Scientist: The target is a bacterial DUF721 domain-containing protein.

Target sequence: MKPQRLDALLEAFLNDPRIKRGILRAKVFNAYIEITKDTFGDGTEPTGFKNGVLYVEVESSPMLNDISFFEETIVEEINKKLGERAVKRIKFKVKEDK

Starting binder sequence: SEEEEEKELKELLEKIAEKMEEIIDMMAAGKDPNEVLKEKAEELISLVEEVMEKFGGYYDVEALEKLLEFLIEMFASL

A model of the two together, with the target as the first chain:
Amino acid sequence: MKPQRLDALLEAFLNDPRIKRGILRAKVFNAYIEITKDTFGDGTEPTGFKNGVLYVEVESSPMLNDISFFEETIVEEINKKLGERAVKRIKFKVKEDK
Amino acid sequence: SEEEEEKELKELLEKIAEKMEEIIDMMAAGKDPNEVLKEKAEELISLVEEVMEKFGGYYDVEALEKLLEFLIEMFASL
Repeated sequence: MKPQRLDALLEAFLNDPRIKRGILRAKVFNAYIEITKDTFGDGTEPTGFKNGVLYVEVESSPMLNDISFFEETIVEEINKKLGERAVKRIKFKVKEDK
Repeated sequence: SEEEEEKELKELLEKIAEKMEEIIDMMAAGKDPNEVLKEKAEELISLVEEVMEKFGGYYDVEALEKLLEFLIEMFASL
């Protein structure tokens, strides 16, 4: 018979914001990469996720222009894969040399 | 004893949460994958495995197994 206190500790752990944040970030990054790899390949890289905003670096200004047209589509596809409205928008920027 | 087991589990779970936050913060700071980040990811996985080994008979193993699978997948590219 399982002790009820151990079950409660594991439940609280799975709801710990630090754990939930880490898992959500990873799911968002993986979904982004899966959705975009065929079209944009290695030309973009997710770099952050905070407050519903996914941050993505792109290799060049032409790439930035191209992928920016797909923002709404990419957001919708990510959220569809996750089954929740995790991403509100994506901020694209050209990777800096430094 | 139950109190000692509870204390050990609580300590392990806190370490896991701290390490997860640390790794995510490092990744958010724009660091490229490197040996330090890889080492921390391996430590996180080992901590989850320790919880499963010591406490897997007391808890819903399915939830812990899903967490471990997720962590391995998340860090597969490091």

Colleague: All the structures and changes in binding here are computed predictions, and none is confirmed by measurement.

Scientist: The first round makes M20->W and A28->Y in the binder's first helix, and L67->I in its third. What do the old residues touch, and what happens?

Colleague: The starting binder has no reliable placement on the target, so they have no known partners. The variant ranks lower. Its placement is uncertain too, leaving no contacts to explain the drop.

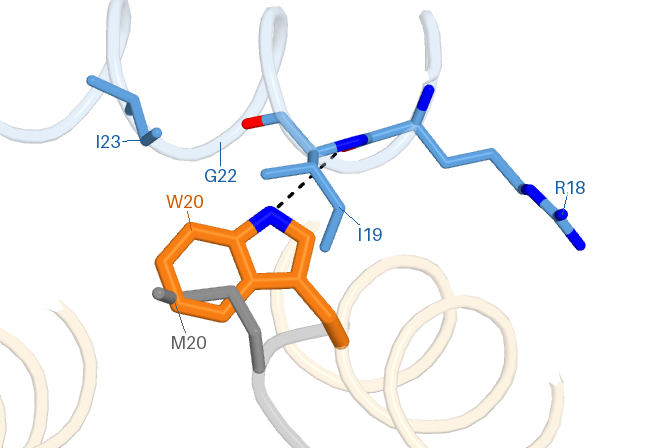
Binder edit M20->W with target R18, I19, G22 and I23; in the close-ups, the old side chain is gray, the new one orange and target residues blue. Dashes in these pictures mark polar contacts in a single prediction; the description keeps to bonds found in a majority of the models.

Scientist: What about F70->W alone, in the third helix of the starting binder?

Colleague: F70 has no dependable contacts either. The edit is predicted to be deleterious. The larger ring brings no settled binding mode, so I can't say what it disturbs.

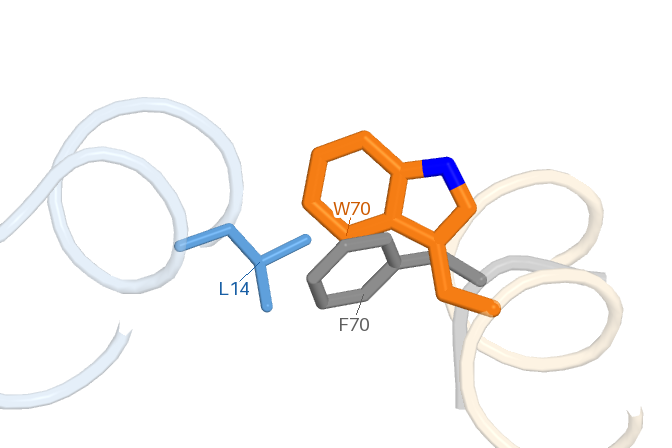
Binder edit F70->W with target L14, the old binder overlaid on the new pose.

Scientist: Next come E6->D, A17->G and M20->L, all in the first helix, with their partners still unknown.

Colleague: This combination underperforms the start in silico and remains without a convincing pose. Glycine and aspartate tend to destabilize helices, which may contribute, but the edits can't be judged separately.

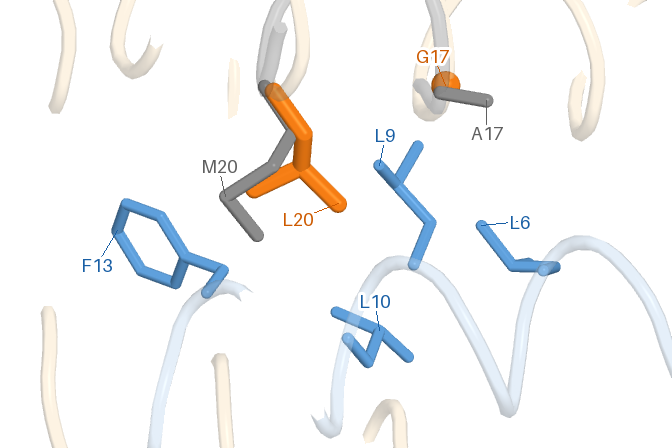
Binder edits M20->L and A17->G with target L6, L9, L10 and F13, the old binder overlaid on the new pose.

Scientist: And E21->Y, I24->L and M27->N, farther along that helix?

Colleague: Again, the original residues have no established contacts. Together the edits are predicted to impair binding, and no trustworthy interface emerges to show why.

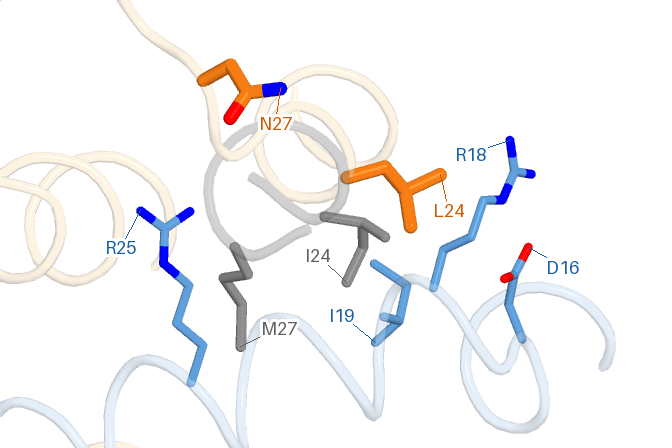
Binder edits I24->L and M27->N with target D16, R18, I19 and R25, the old binder overlaid on the new pose.

Scientist: How does E14->G fare? It removes a first-helix glutamate whose partners are undefined.

Colleague: It ranks lower, so the starting sequence stays the best design so far. Losing the charge or loosening the helix could be responsible, but the pose is too uncertain to tell.

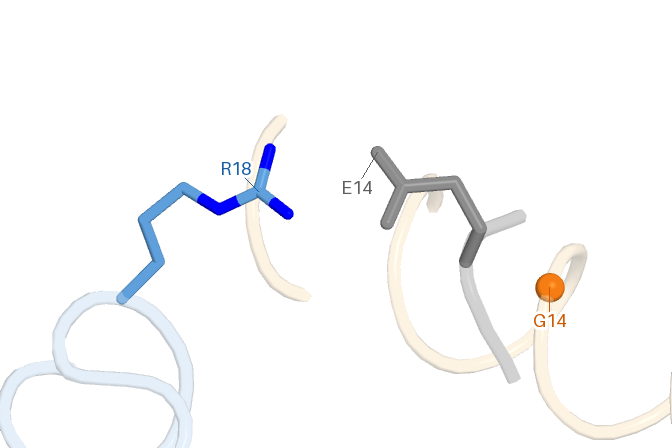
Binder edit E14->G with target R18.

Scientist: Now E21->D in the first helix, Y58->G in a loop and A63->G in the third helix.

Colleague: None of the old residues has a reliable contact. This variant ranks far higher and becomes the best design so far, carrying all three edits forward. It has a credible pose, in which binder D21 lies against target R18 and forms a salt bridge with target R21. Binder G58 makes no consistent contact, and G63 only grazes target L14. An acid suits those arginines, but the removed side chains may also have been obstacles, so no single edit gets the credit.

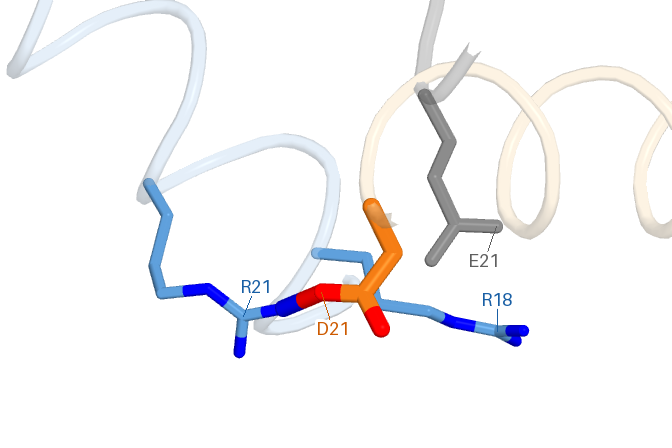
Binder edit E21->D with target R18 and R21.

Scientist: On that design, what do E5->K, I24->W and N34->S do?

Colleague: In the binder's first helix, E5 rests against target L6, and I24 against target R21, G22 and R25. Second-helix N34 just brushes target E45. The set is predicted to weaken binding greatly, and the pose becomes unreliable. Tryptophan may be too bulky where isoleucine fits against a glycine, though the charge reversal or the serine could also matter.

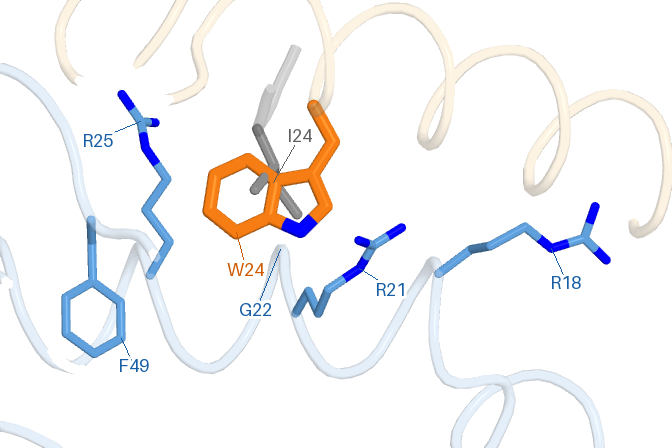
Binder edit I24->W with target R18, R21, G22, R25 and F49.

Scientist: The next round combines M27->I in the first helix with F70->I and L71->V in the third.

Colleague: Binder M27 contacts target R25 and F29, binder F70 contacts target I23 and K27, and binder L71 has no regular partner on the target. The variant underperforms by a wide margin in silico, with no secure placement left. Each new side chain branches close to the backbone and has less reach, which could alter packing, but I can't single one out.

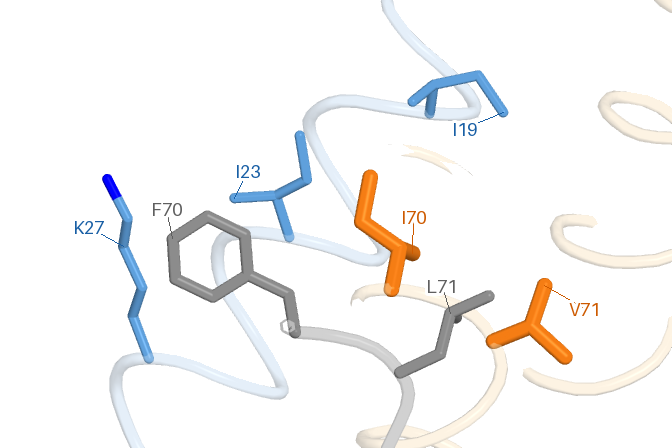
Binder edits F70->I and L71->V with target I19, I23 and K27.

Scientist: Binder L13, in the first helix, sits against target L10 and F13. What comes of L13->S?

Colleague: That is predicted to be strongly deleterious, and the binder no longer docks convincingly. Serine is small and polar, so it probably leaves this greasy patch poorly covered. As the only edit, it points directly to the value of the leucine.

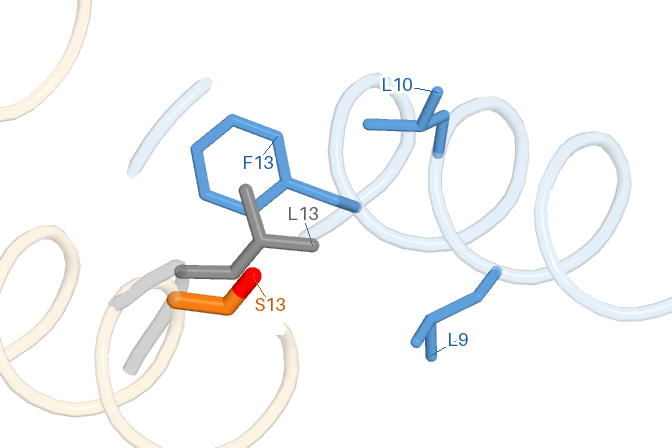
Binder edit L13->S with target L9, L10 and F13, the variant overlaid on the earlier design's pose.

Scientist: What about E14->D, Y59->S and L67->V together?

Colleague: Binder E14 forms a salt bridge with target R18. From the loop, binder Y59 touches target P3 and L6, while third-helix L67 meets target F13 and L14. The result ranks far lower and loses its defined pose. Every replacement is shorter, so several contacts may fall out of reach at once, though their shares are unknown.

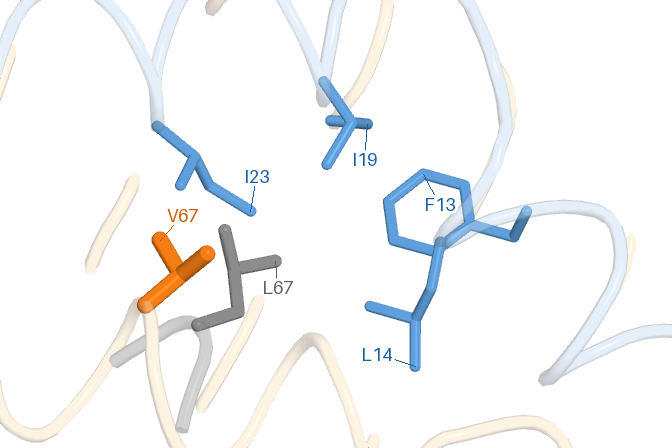
Binder edit L67->V with target F13, L14, I19 and I23, the variant overlaid on the earlier design's pose.

Scientist: Then there is I16->M, at a first-helix residue that leans on target F13.

Colleague: Predicted binding is much weaker, and the placement turns uncertain. Methionine is also hydrophobic, so greasiness alone seems insufficient. Isoleucine's compact, branched shape may fit the ring or support the binder's core better than a flexible chain does.

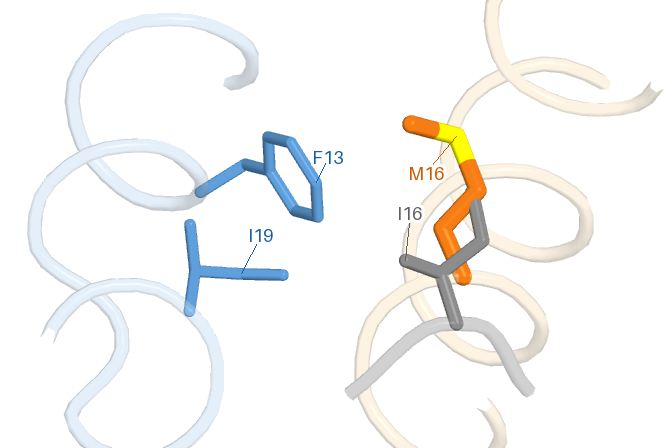
Binder edit I16->M with target F13 and I19.

Scientist: How about A28->D? That first-helix alanine touches target K50.

Colleague: It is predicted to improve binding and is kept in the best design so far. Binder D28 makes a salt bridge with target R25 and lies against G48 in a target strand. Elsewhere, binder A17 gains target I19, while binder E2 loses target K2, binder M20 loses target G22, and binder D25 loses its salt bridge to target K50. Placing an acid at this positively charged edge likely outweighs those losses.

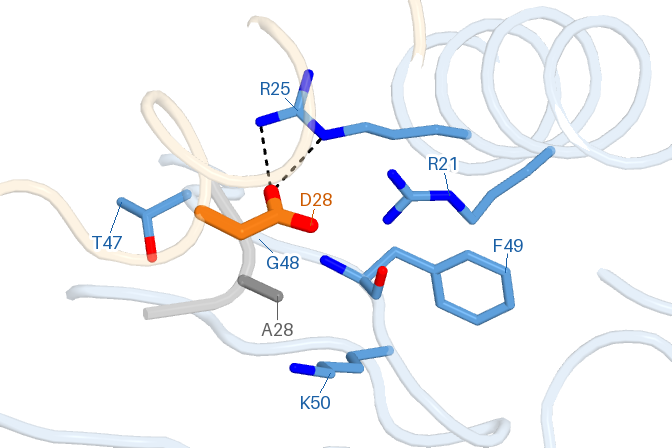
Binder edit A28->D with target R21, R25, T47, G48, F49 and K50.

Scientist: Next is F70->I by itself, on the design carrying D28.

Colleague: Here the third-helix phenylalanine contacts target G22, I23 and A26. The variant outperforms its parent in silico and takes over as the best design so far. Binder I70 keeps only target I23, so added contacts don't explain the gain. A smaller side chain may let the helices sit together more comfortably, which would fit the poorer result with tryptophan. The earlier drop involving I70 may therefore reflect its companion edits or the different background.

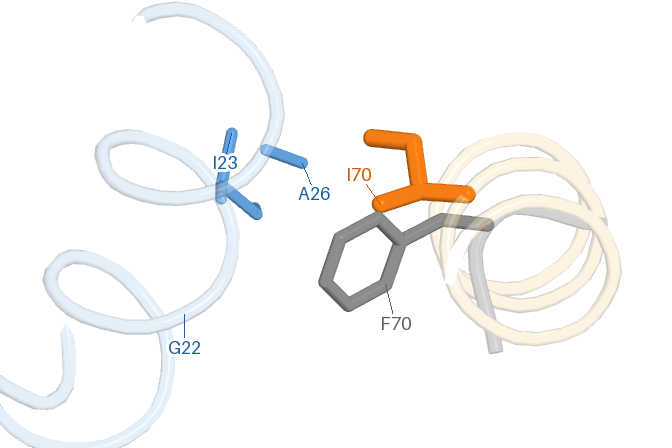
Binder edit F70->I with target G22, I23 and A26.

Scientist: Binder K10, in the first helix, lies along target L9. What does K10->A do?

Colleague: The edit is predicted to be neutral and isn't carried forward. Alanine makes only a glancing contact with that leucine, suggesting that the lysine's long chain and charge add little.

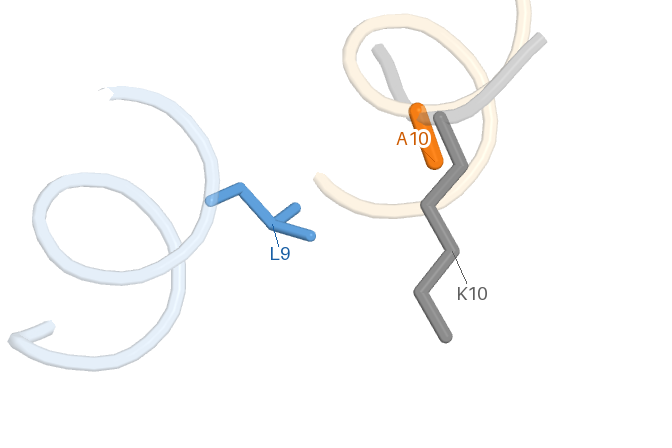
Binder edit K10->A with target L9.

Scientist: And D21->E, which restores the starting residue at that position?

Colleague: Binder D21 contacts target R18 and holds target R21 through a salt bridge and a hydrogen bond to its backbone. The variant ranks about the same, so D21 stays. Glutamate keeps the R18 contact but loses both links to R21. Meanwhile, binder D28 picks up a salt bridge with target R21, perhaps compensating, and binder Y59 reaches target K2. Since either acid serves here, the earlier leap may owe more to the glycine edits, although the background has changed.

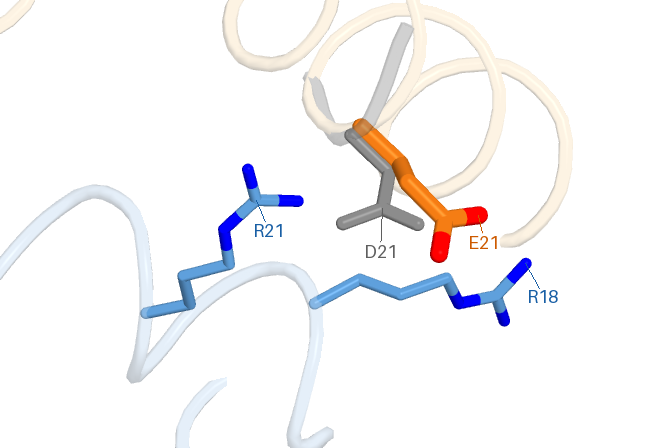
Binder edit D21->E with target R18 and R21.

Scientist: What about L9->V in the binder's first helix? That leucine touches target L6, L9 and L10.

Colleague: Predicted binding is essentially unchanged, and the leucine is retained. Binder V9 reaches only target L6, and binder L13 also loses target L10. The contacts don't explain why this costs so little, though the rest of the hydrophobic patch may suffice.

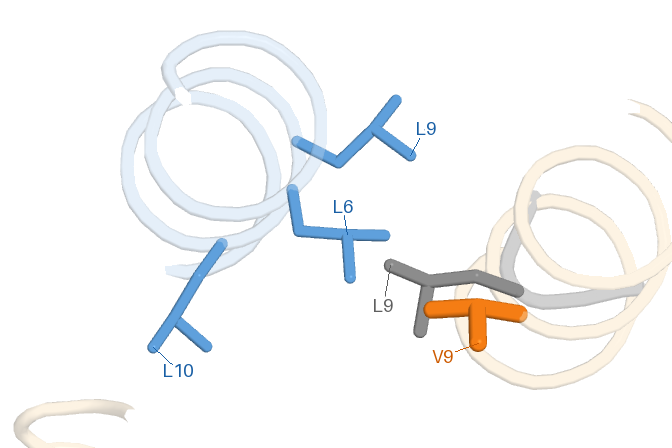
Binder edit L9->V with target L6, L9 and L10.

Scientist: Binder L64, in the third helix, meets target L10 and F13. How does L64->T fare?

Colleague: It is predicted to weaken binding and is dropped. Threonine hardly reaches target L10 and loses F13. The binder's first helix also changes partners: its E2 and L9 now touch target M1, and its E5 hydrogen-bonds to the M1 backbone. However, binder E6 loses target L6, and binder L9 loses target L6 and L10. A short, polar residue probably covers the patch too poorly for the new contacts to compensate.

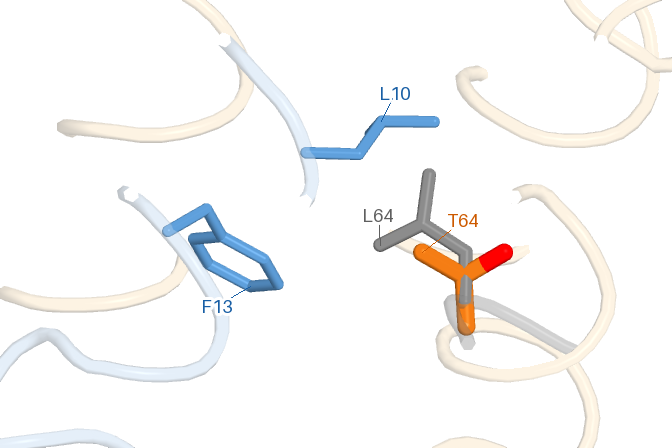
Binder edit L64->T with target L10 and F13.

Scientist: Which design comes out best overall?

Colleague: The one with E21->D, A28->D, Y58->G, A63->G and F70->I. It ranks far higher than the start and has a confidently predicted interface.

Final binder sequence: SEEEEEKELKELLEKIAEKMDEIIDMMDAGKDPNEVLKEKAEELISLVEEVMEKFGGGYDVEGLEKLLEILIEMFASL

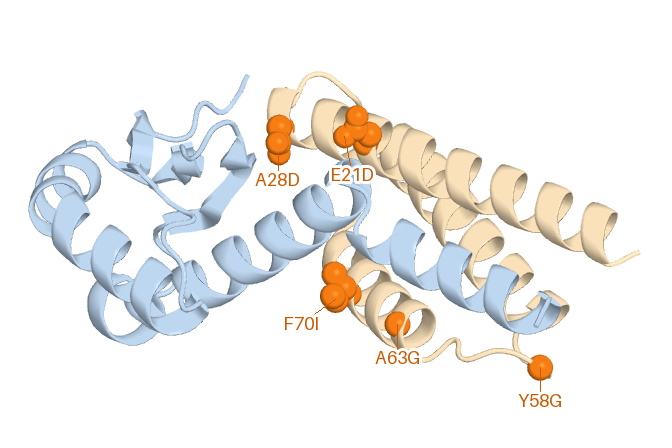
The whole final complex, with the target pale blue, the binder pale orange and side chains that differ from the start as orange spheres.

Scientist: So what does this target want from a binder?

Colleague: The predictions favor hydrophobic cover for target L6, L9, L10, F13, I19 and I23. Binder L13, I16 and L64 converge on target F13, and single edits support keeping each. Binder L67 joins them and extends to target I19 and I23, where binder I70 is preferred over phenylalanine. Binder F55 and Y59 cover target L6, and binder I24 fits against target G22, though none of these is tested alone.

Beside that patch, the predictions favor acids facing the target's arginines. Binder E6 pairs with target R5, binder E14 with target R18, binder D21 and D25 with target R21, and binder D28 with target R25. Only D28 has a gain of its own to show. Binder position 21 accepts either acid, position 9 tolerates valine and position 10 alanine, while the glycines at 58 and 63 are supported only as part of a combination.

The changes to avoid, by these predictions, are small polar residues at binder positions 13 and 64, methionine at 16 and, more tentatively, tryptophan at 24 or 70.